The target is a phosphopantetheine-binding protein from Corynebacterium, or possibly a single domain of it, and the binder is an 88-residue minibinder. Every structure and binding outcome here is a prediction drawn from a modeled interface, and none is measured.

Target sequence: MTAQRDRVAEFVCEILYIDDEDLIDGDDTDLREFGLDSVRFMMLLDALELTGEEGVVQRIFAVPTIRTLVEETCRR

Starting binder sequence: NRRDEKITKAIVRFILYLVRVIARHIGGMLDSLRKQFYSDMEKHLNEFEKIGKKIGAEIVLRMVEALKEYLKTKDTDKVVEKIEEIVN

In silico complex, binder last:
């Protein structure tokens, strides 16, 4: 478990109003099942500073999981 | 009461995030994402209006009114100014 994963999970849990323990599939949990809609999606991307590249947004939207978010934050 | 204060603070925080996304990102969104964003935003605002009326949270109702006006006008500067007035 990395410091970056912990940071991403904190934003996810805050924005979706969930606890890390709610994520049955861990980092591969489909966040759409926990109320991730376009509003919360953009709030999350803004908080993680991931809004600058169009390819990044599309990749996260296709697979909206903590794992994808962590991967994209590490790539930038 | 204490629960109502926590709910009010959570909604106010959510609205402040929402306004920041509007101010920073709405112009750069793909058209399909922007349309979905407006639709989802209206759903949240309707829910917040119901909660605000139930618990008597006038700040929430004033913020919801400002954002519903934004949905009609798409005037980003005006909604930012109005929300700042409400919180200050």
């Amino acid at each position: 478990m990395t410091a970056q994963r912990d940071r991403v999970a904190e934003f996810v849990c805050e924005i979706l109003y969930i606890d890390d323990e709610d994520l049955i599939d861990g980092d591969d949990t489909d966040l759409r099942e926990f109320g991730l809609d376009s509003v919360r999606f953009m709030m999350l991307l803004d908080a993680l500073e991931l809004t600058g590249e169009e390819g990044v947004v599309q990749r996260i939207f296709a697979v909206p999981t903590i794992r994808t978010l962590v991967e994209e934050t590490c790539r930038r | 009461n204490r629960r109502d204060e926590k709910i009010t603070k959570a909604i106010v925080r959510f609205i402040l995030y929402l306004v920041r996304v509007i101010a920073r990102h709405i112009g750069g969104m793909l058209d399909s994402l922007r349309k979905q964003f407006y639709s989802d935003m209206e759903k949240h605002l309707n829910e917040f209006e119901k909660i605000g009326k139930k618990i008597g949270a006038e700040i929430v109702l004033r913020m919801v009114e400002a954002l519903k006006e934004y949905l009609k006008t798409k005037d980003t500067d005006k909604v930012v100014e109005k929300i700042e007035e409400i919180v200050n």

The site on the target is mostly helical. It has a hydrophobic surface that includes Val39, Phe41, Met42, Met43, Val57 and Phe61, along with polar and charged residues such as Glu14, Asp37, Ser38 and Asp46. The starting binder meets it with helix 1, helix 2 and the loop between them. Each variant is compared with the reference, meaning the best design up to that point, which at first is the starting binder.

The modeled complex suggests that changing valine 21 to methionine greatly loosens binding. Val21, in binder helix 1, rests against target Met42 and Met43. Methionine keeps Met42 but trades Met43 for Asp46, and the binder's Arg24 and Phe14 lose their contacts with target Asp46 and Arg40, respectively. New packing by binder Leu18 and Leu33 does not compensate. The longer side chain probably does not fit without shifting the helix, and valine stays.

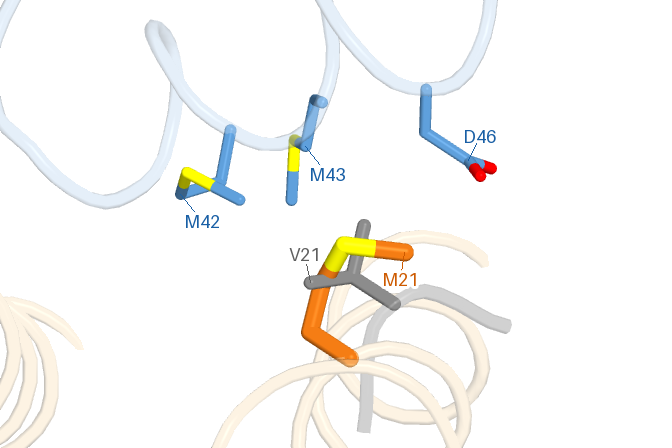
Valine 21 to methionine beside target Met42, Met43 and Asp46, with the old side chain in gray, the new one in orange and target residues in blue. The close-ups each come from a single predicted structure, whose polar contacts are dashed; some don't hold up in repeat predictions, and the text doesn't count them.

What is modeled next is tyrosine 17 to arginine, and it appears to enhance binding. Tyr17, in binder helix 1, hydrogen bonds to target Glu14 and lies against Met43. Arginine turns the hydrogen bond into a salt bridge while keeping the Met43 contact. Farther away, binder Leu30 and Leu33 pick up target Val57 and Phe41, and His25 leaves target Thr51. The gain could come from the charge, from replacing a rigid ring with a flexible chain, or from this wider settling. The variant becomes the reference.

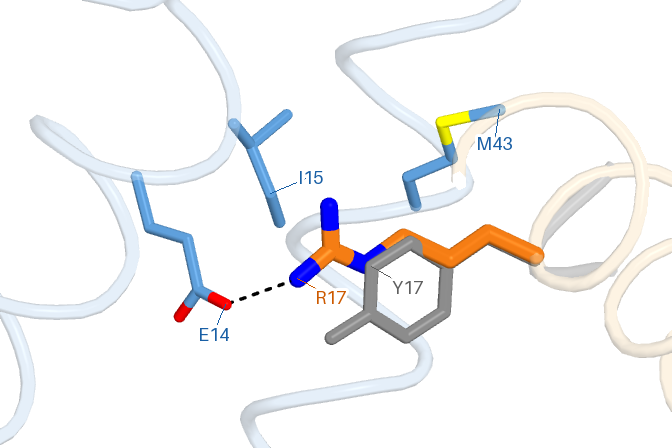
Tyrosine 17 to arginine, with target Glu14, Ile15 and Met43.

In simulations of the complex, the arginine 24 to leucine variant binds about as favorably as the reference. Arg24, in binder helix 1, forms a salt bridge with target Asp46, which leucine only grazes. Binder His25 gains a hydrogen bond to target Thr51, while the new Leu30 and Leu33 contacts disappear. The bridge may be dispensable because binder Arg20 also pairs with Asp46. The reference is unchanged.

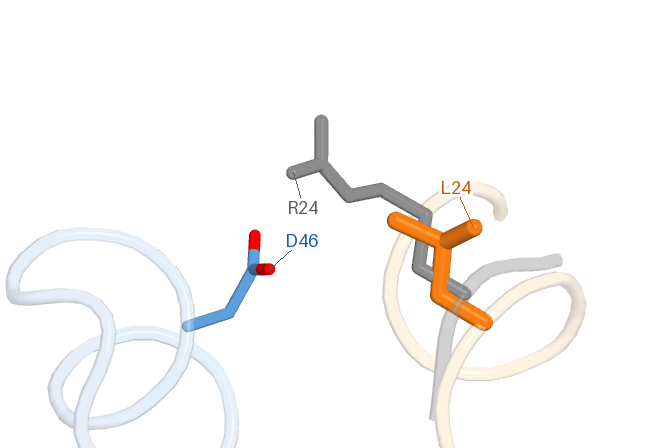
Arginine 24 to leucine, with target Asp46.

Introduced into the binder, arginine 13 to asparagine leaves the predicted affinity about the same. Arg13, in helix 1, pairs with target Glu14, whereas the shorter, neutral asparagine makes no lasting contact with the target. Binder Arg17 still engages that glutamate, which may explain why the loss costs so little. The mutation is not carried forward.

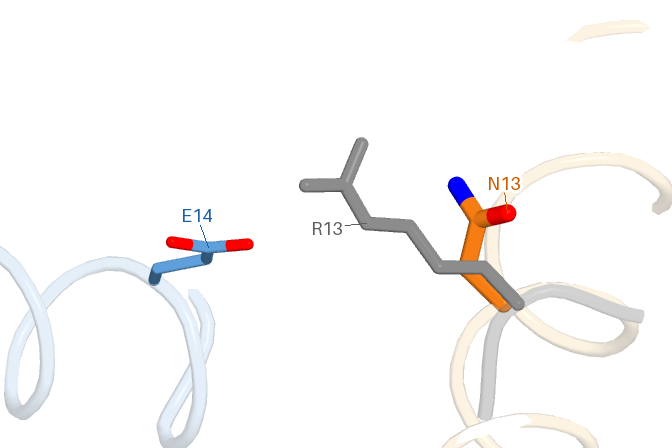
Arginine 13 to asparagine, with target Glu14.

The model suggests that serine 32 to tryptophan tightens binding. Ser32, in binder helix 2, has no consistent contact with the target. The large indole ring reaches target Val57 and Phe61, and the neighboring binder Leu33 now touches Val57 as well. Covering hydrophobic surface that serine cannot reach is the likely source of the gain. This variant, with both Arg17 and Trp32, becomes the reference.

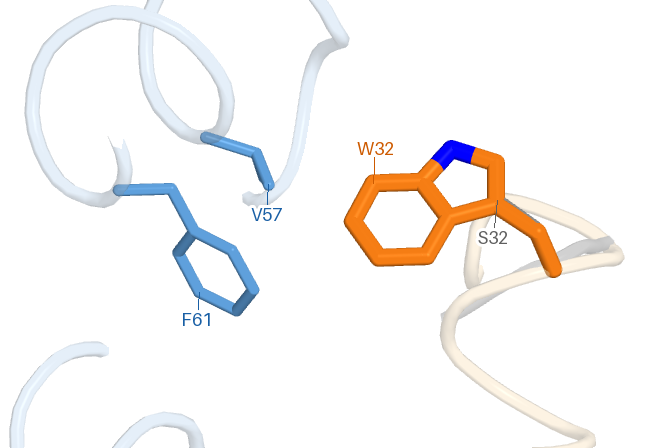
Serine 32 to tryptophan, with target Val57 and Phe61.

When leucine 33 to proline is modeled, it appears to impair binding severely. Leu33, in binder helix 2, sits against target Phe41 and Val57. Proline holds neither contact, and binder Leu30 and Trp32 also let go of Val57. Because proline lacks the amide hydrogen needed for helical hydrogen bonding, it may distort this stretch in addition to removing a hydrophobic anchor. Leucine is kept.

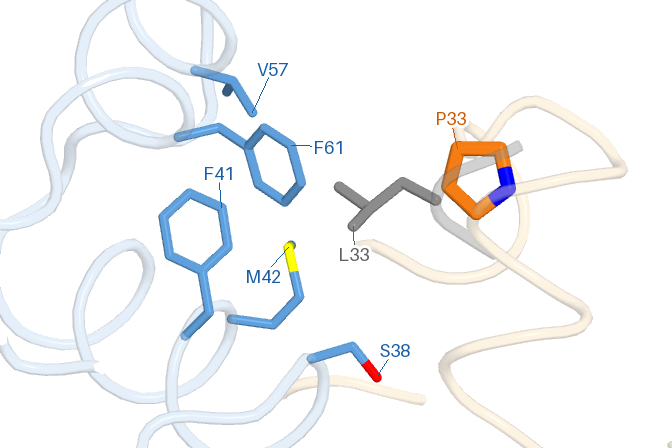
Leucine 33 to proline, with target Ser38, Phe41, Met42, Val57 and Phe61.

In simulations, the arginine 17 to methionine variant binds roughly as well as the reference. In the current reference, binder Arg17 bridges to target Glu14 and lies along Ile15 and Met43. Methionine retains only Met43. That this is enough argues against the salt bridge as the sole reason for arginine's earlier advantage over tyrosine. A long, flexible side chain against Met43 may matter more. Arg17 remains in the reference.

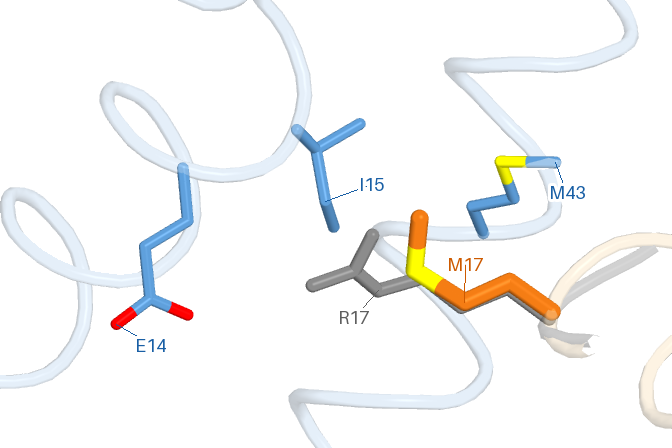
Arginine 17 to methionine, with target Glu14, Ile15 and Met43.

Placed in the binder, arginine 24 to lysine gives a computed affinity that is essentially conserved. Lysine keeps the positive charge and the salt bridge to target Asp46, and no other contact changes. Taken with the leucine variant, this marks binder position 24 as tolerant. The reference stands.

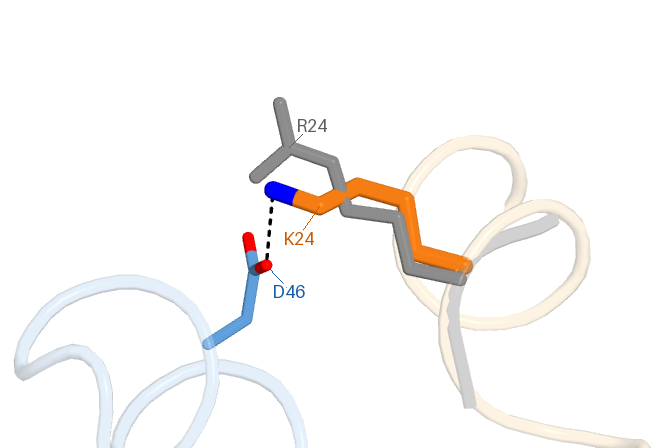
Arginine 24 to lysine, with target Asp46.

The modeled complex indicates that phenylalanine 37 to methionine loosens binding. Phe37, in binder helix 2, packs against target Val39 and Met42 and has a backbone hydrogen bond with Ser38. Methionine preserves all of this and also packs against Ser38, while binder His25 gains target Thr51. However, binder Trp32 and Leu33 both lose target Val57. The rigid ring may fill this space better and keep helix 2 seated, so phenylalanine stays.

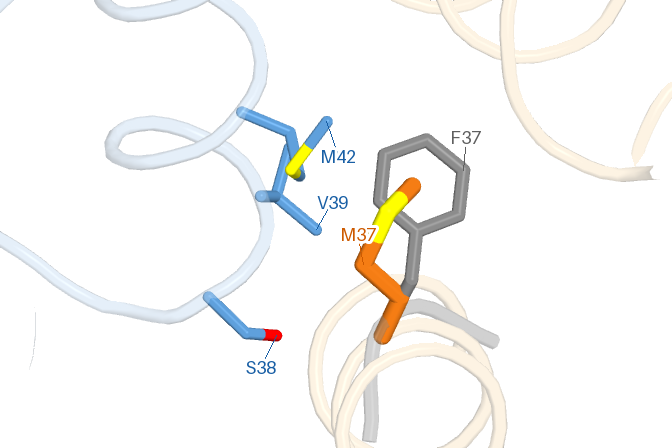
Phenylalanine 37 to methionine, with target Ser38, Val39 and Met42.

Modeling leucine 33 to phenylalanine, binding appears to be impaired. The ring keeps target Phe41 and adds Ser38, Met42 and Phe61, but gives up Val57. Binder Leu30 also loses Val57, and binder Gln36 no longer packs against Ser38. Touching more of the target is therefore no guarantee of a better fit, and the bulkier side chain plausibly displaces its neighbors. Leu33 is retained.

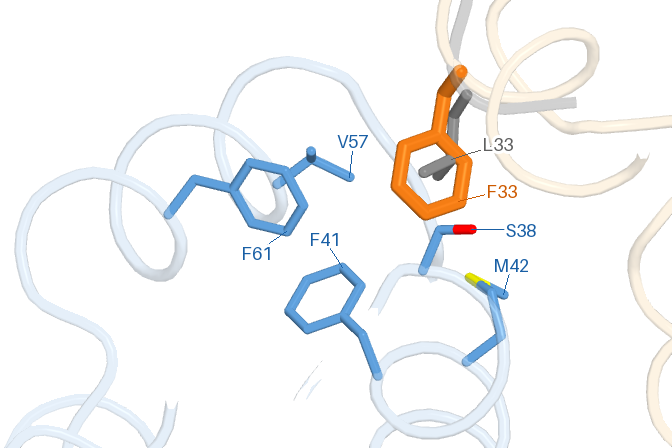
Leucine 33 to phenylalanine, with target Ser38, Phe41, Met42, Val57 and Phe61.

In the simulated complex, the aspartate 40 to histidine variant binds about as favorably as the reference. Asp40, in binder helix 2, hydrogen bonds to target Ser38, including its backbone, but sits close to the like charge of target Asp37. Histidine removes that pairing of negative charges and keeps the hydrogen bonds, though binder Gln36 loses its packing on Ser38. The repulsion seems to be a minor burden, and the reference does not change.

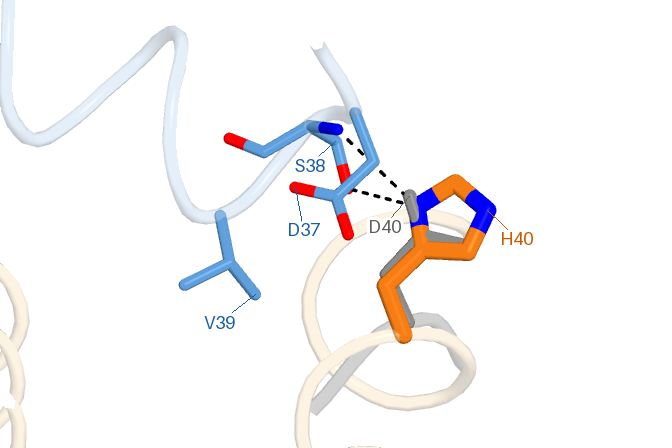
Aspartate 40 to histidine, with target Asp37, Ser38 and Val39.

Introducing aspartate 40 to asparagine leaves the expected affinity much as it was. The neutral amide still touches target Asp37 and hydrogen bonds to Ser38, but the bond to the Ser38 backbone is gone, as is the packing of binder Gln36 there. Removing the charge again brings no net benefit, and aspartate stays.

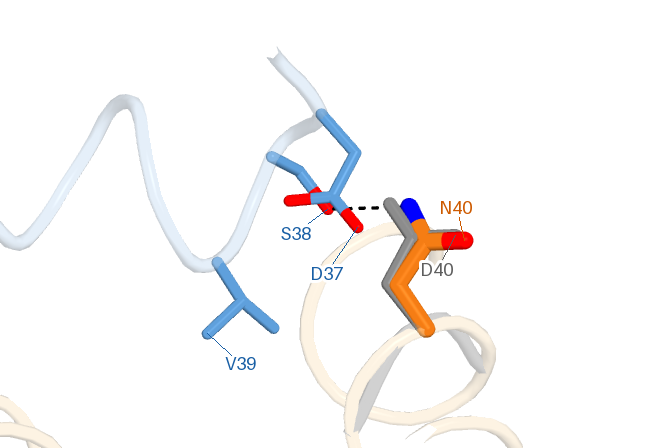
Aspartate 40 to asparagine, with target Asp37, Ser38 and Val39.

The modeled complex suggests that valine 21 to threonine does not appreciably change binding. Threonine has nearly the same branched shape as valine, with a hydroxyl in place of a methyl, and keeps the contacts with target Met42 and Met43. Set beside the methionine variant, this implies that size matters more here than strict hydrophobicity. Val21 is kept.

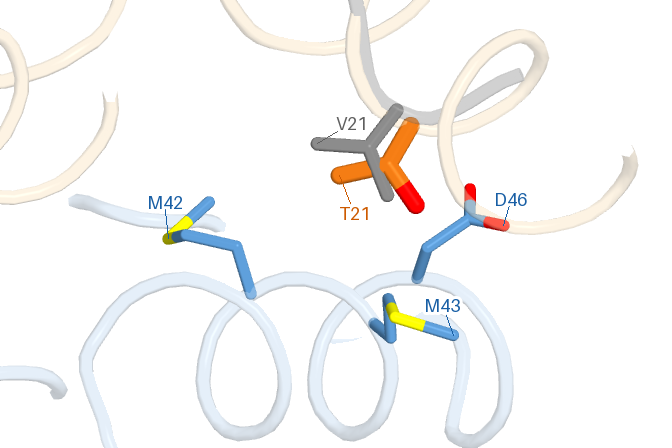
Valine 21 to threonine, with target Met42, Met43 and Asp46.

Arginine 13 to asparagine is modeled again, now with Trp32 present, and appears to leave binding largely unaffected. As before, the salt bridge to target Glu14 vanishes and nothing replaces it. Binder Arg13 thus looks dispensable in both backgrounds, each of which has Arg17 nearby. The reference stays as it is.

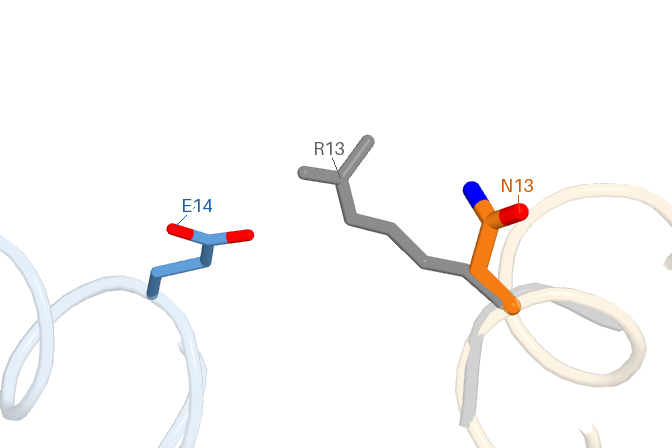
Arginine 13 to asparagine in the Trp32 background, with target Glu14.

In simulations, the aspartate 40 to lysine variant binds on a par with the reference. Lysine lies against target Asp37 without forming a salt bridge and loses the hydrogen bonds to Ser38, while binder Arg20 adds packing on target Asp46. Since negative, neutral and positive side chains all fare alike, binder position 40 probably contributes little on balance. The mutation is not adopted.

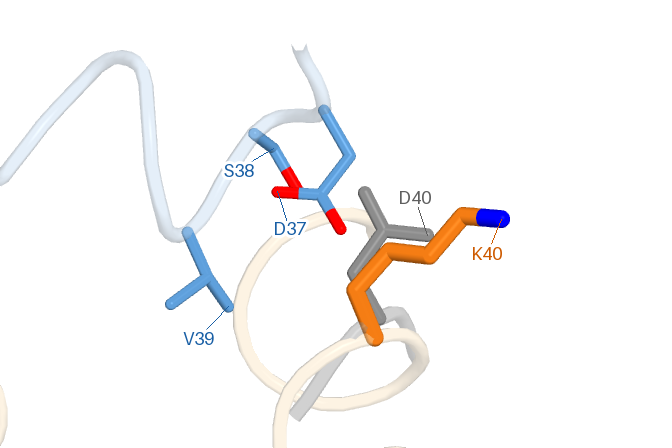
Aspartate 40 to lysine, with target Asp37, Ser38 and Val39.

Introduced into the binder, methionine 41 to glutamate severely compromises the predicted affinity. Met41, in helix 2, only brushes target Val39, and the variant yields no reliable bound arrangement, so the contacts cannot explain the loss. One possibility is that methionine supports the packing between the binder's own helices, where a buried charge would be costly. Methionine stays.

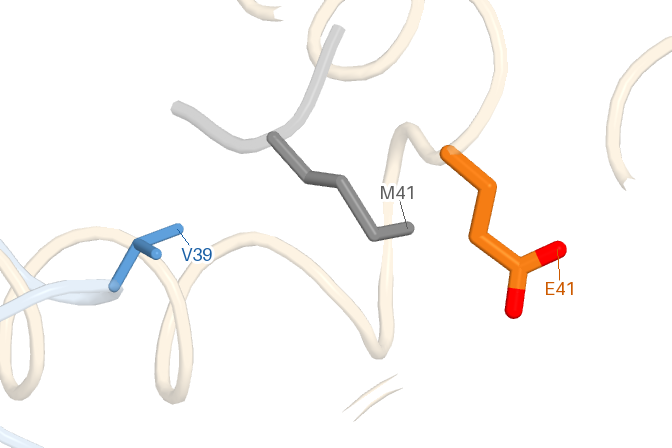
Methionine 41 to glutamate, laid onto the earlier design's pose, with target Val39.

The modeling suggests that valine 21 to tyrosine greatly loosens binding. Where binder Val21 fits against target Met42 and Met43, tyrosine leaves the complex without a dependable placement, so no new contacts can be described. Crowding is the likely cause, consistent with the poor result for methionine and the tolerance of threonine. The reference is kept.

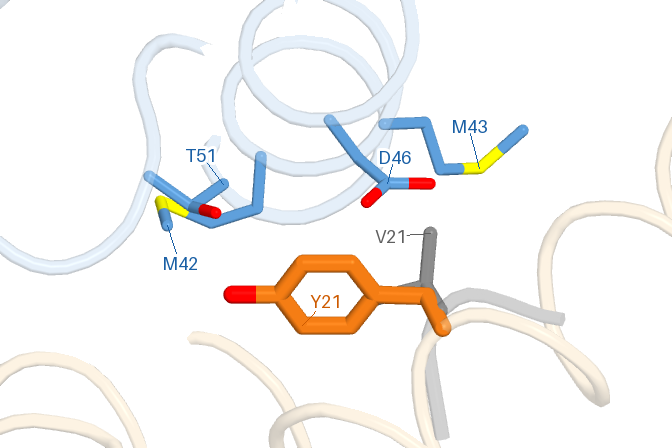
Valine 21 to tyrosine, with target Met42, Met43, Asp46 and Thr51.

The best design overall carries tyrosine 17 to arginine and serine 32 to tryptophan. It is predicted to bind far better than the starting binder, and its interface is modeled with confidence.

Final binder sequence: NRRDEKITKAIVRFILRLVRVIARHIGGMLDWLRKQFYSDMEKHLNEFEKIGKKIGAEIVLRMVEALKEYLKTKDTDKVVEKIEEIVN

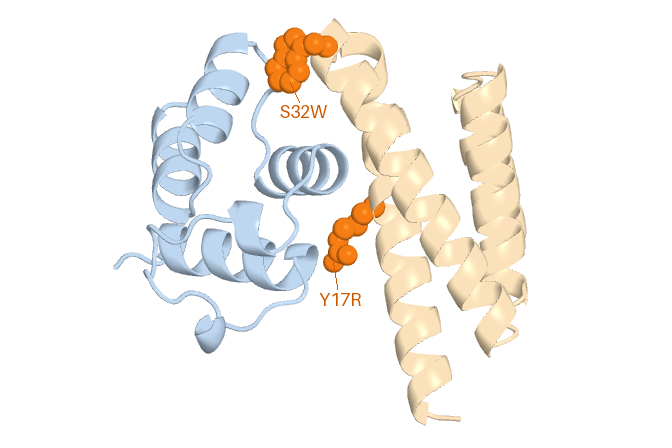
The whole final complex, with the target in pale blue, the binder in pale orange and the side chains that differ from the start as orange spheres.

For this target, the predictions favor closely fitted coverage of the hydrophobic surface. On the binder, that means a small branched residue at 21, valine or threonine, against target Met42 and Met43, and phenylalanine at 37 against Val39 and Met42. It also means leucine at 33 against Phe41 and Val57, and a large aromatic, tryptophan, at 32 to reach Val57 and Phe61. Position 17 does well with a long, flexible side chain over Met43, either arginine or methionine. Binder Phe14, His25, Met29, Leu30, Gln36 and His44 also line the interface, but their preferences are untested.

The charged positions are more forgiving in these models. The salt bridges from binder positions 13, 17 and 24 to target Glu14 and Asp46 can each be given up singly, and position 40 accepts varied polar side chains. The predictions disfavor larger residues at 21, proline or phenylalanine at 33, methionine in place of the ring at 37, and glutamate at 41, even though that position hardly meets the target.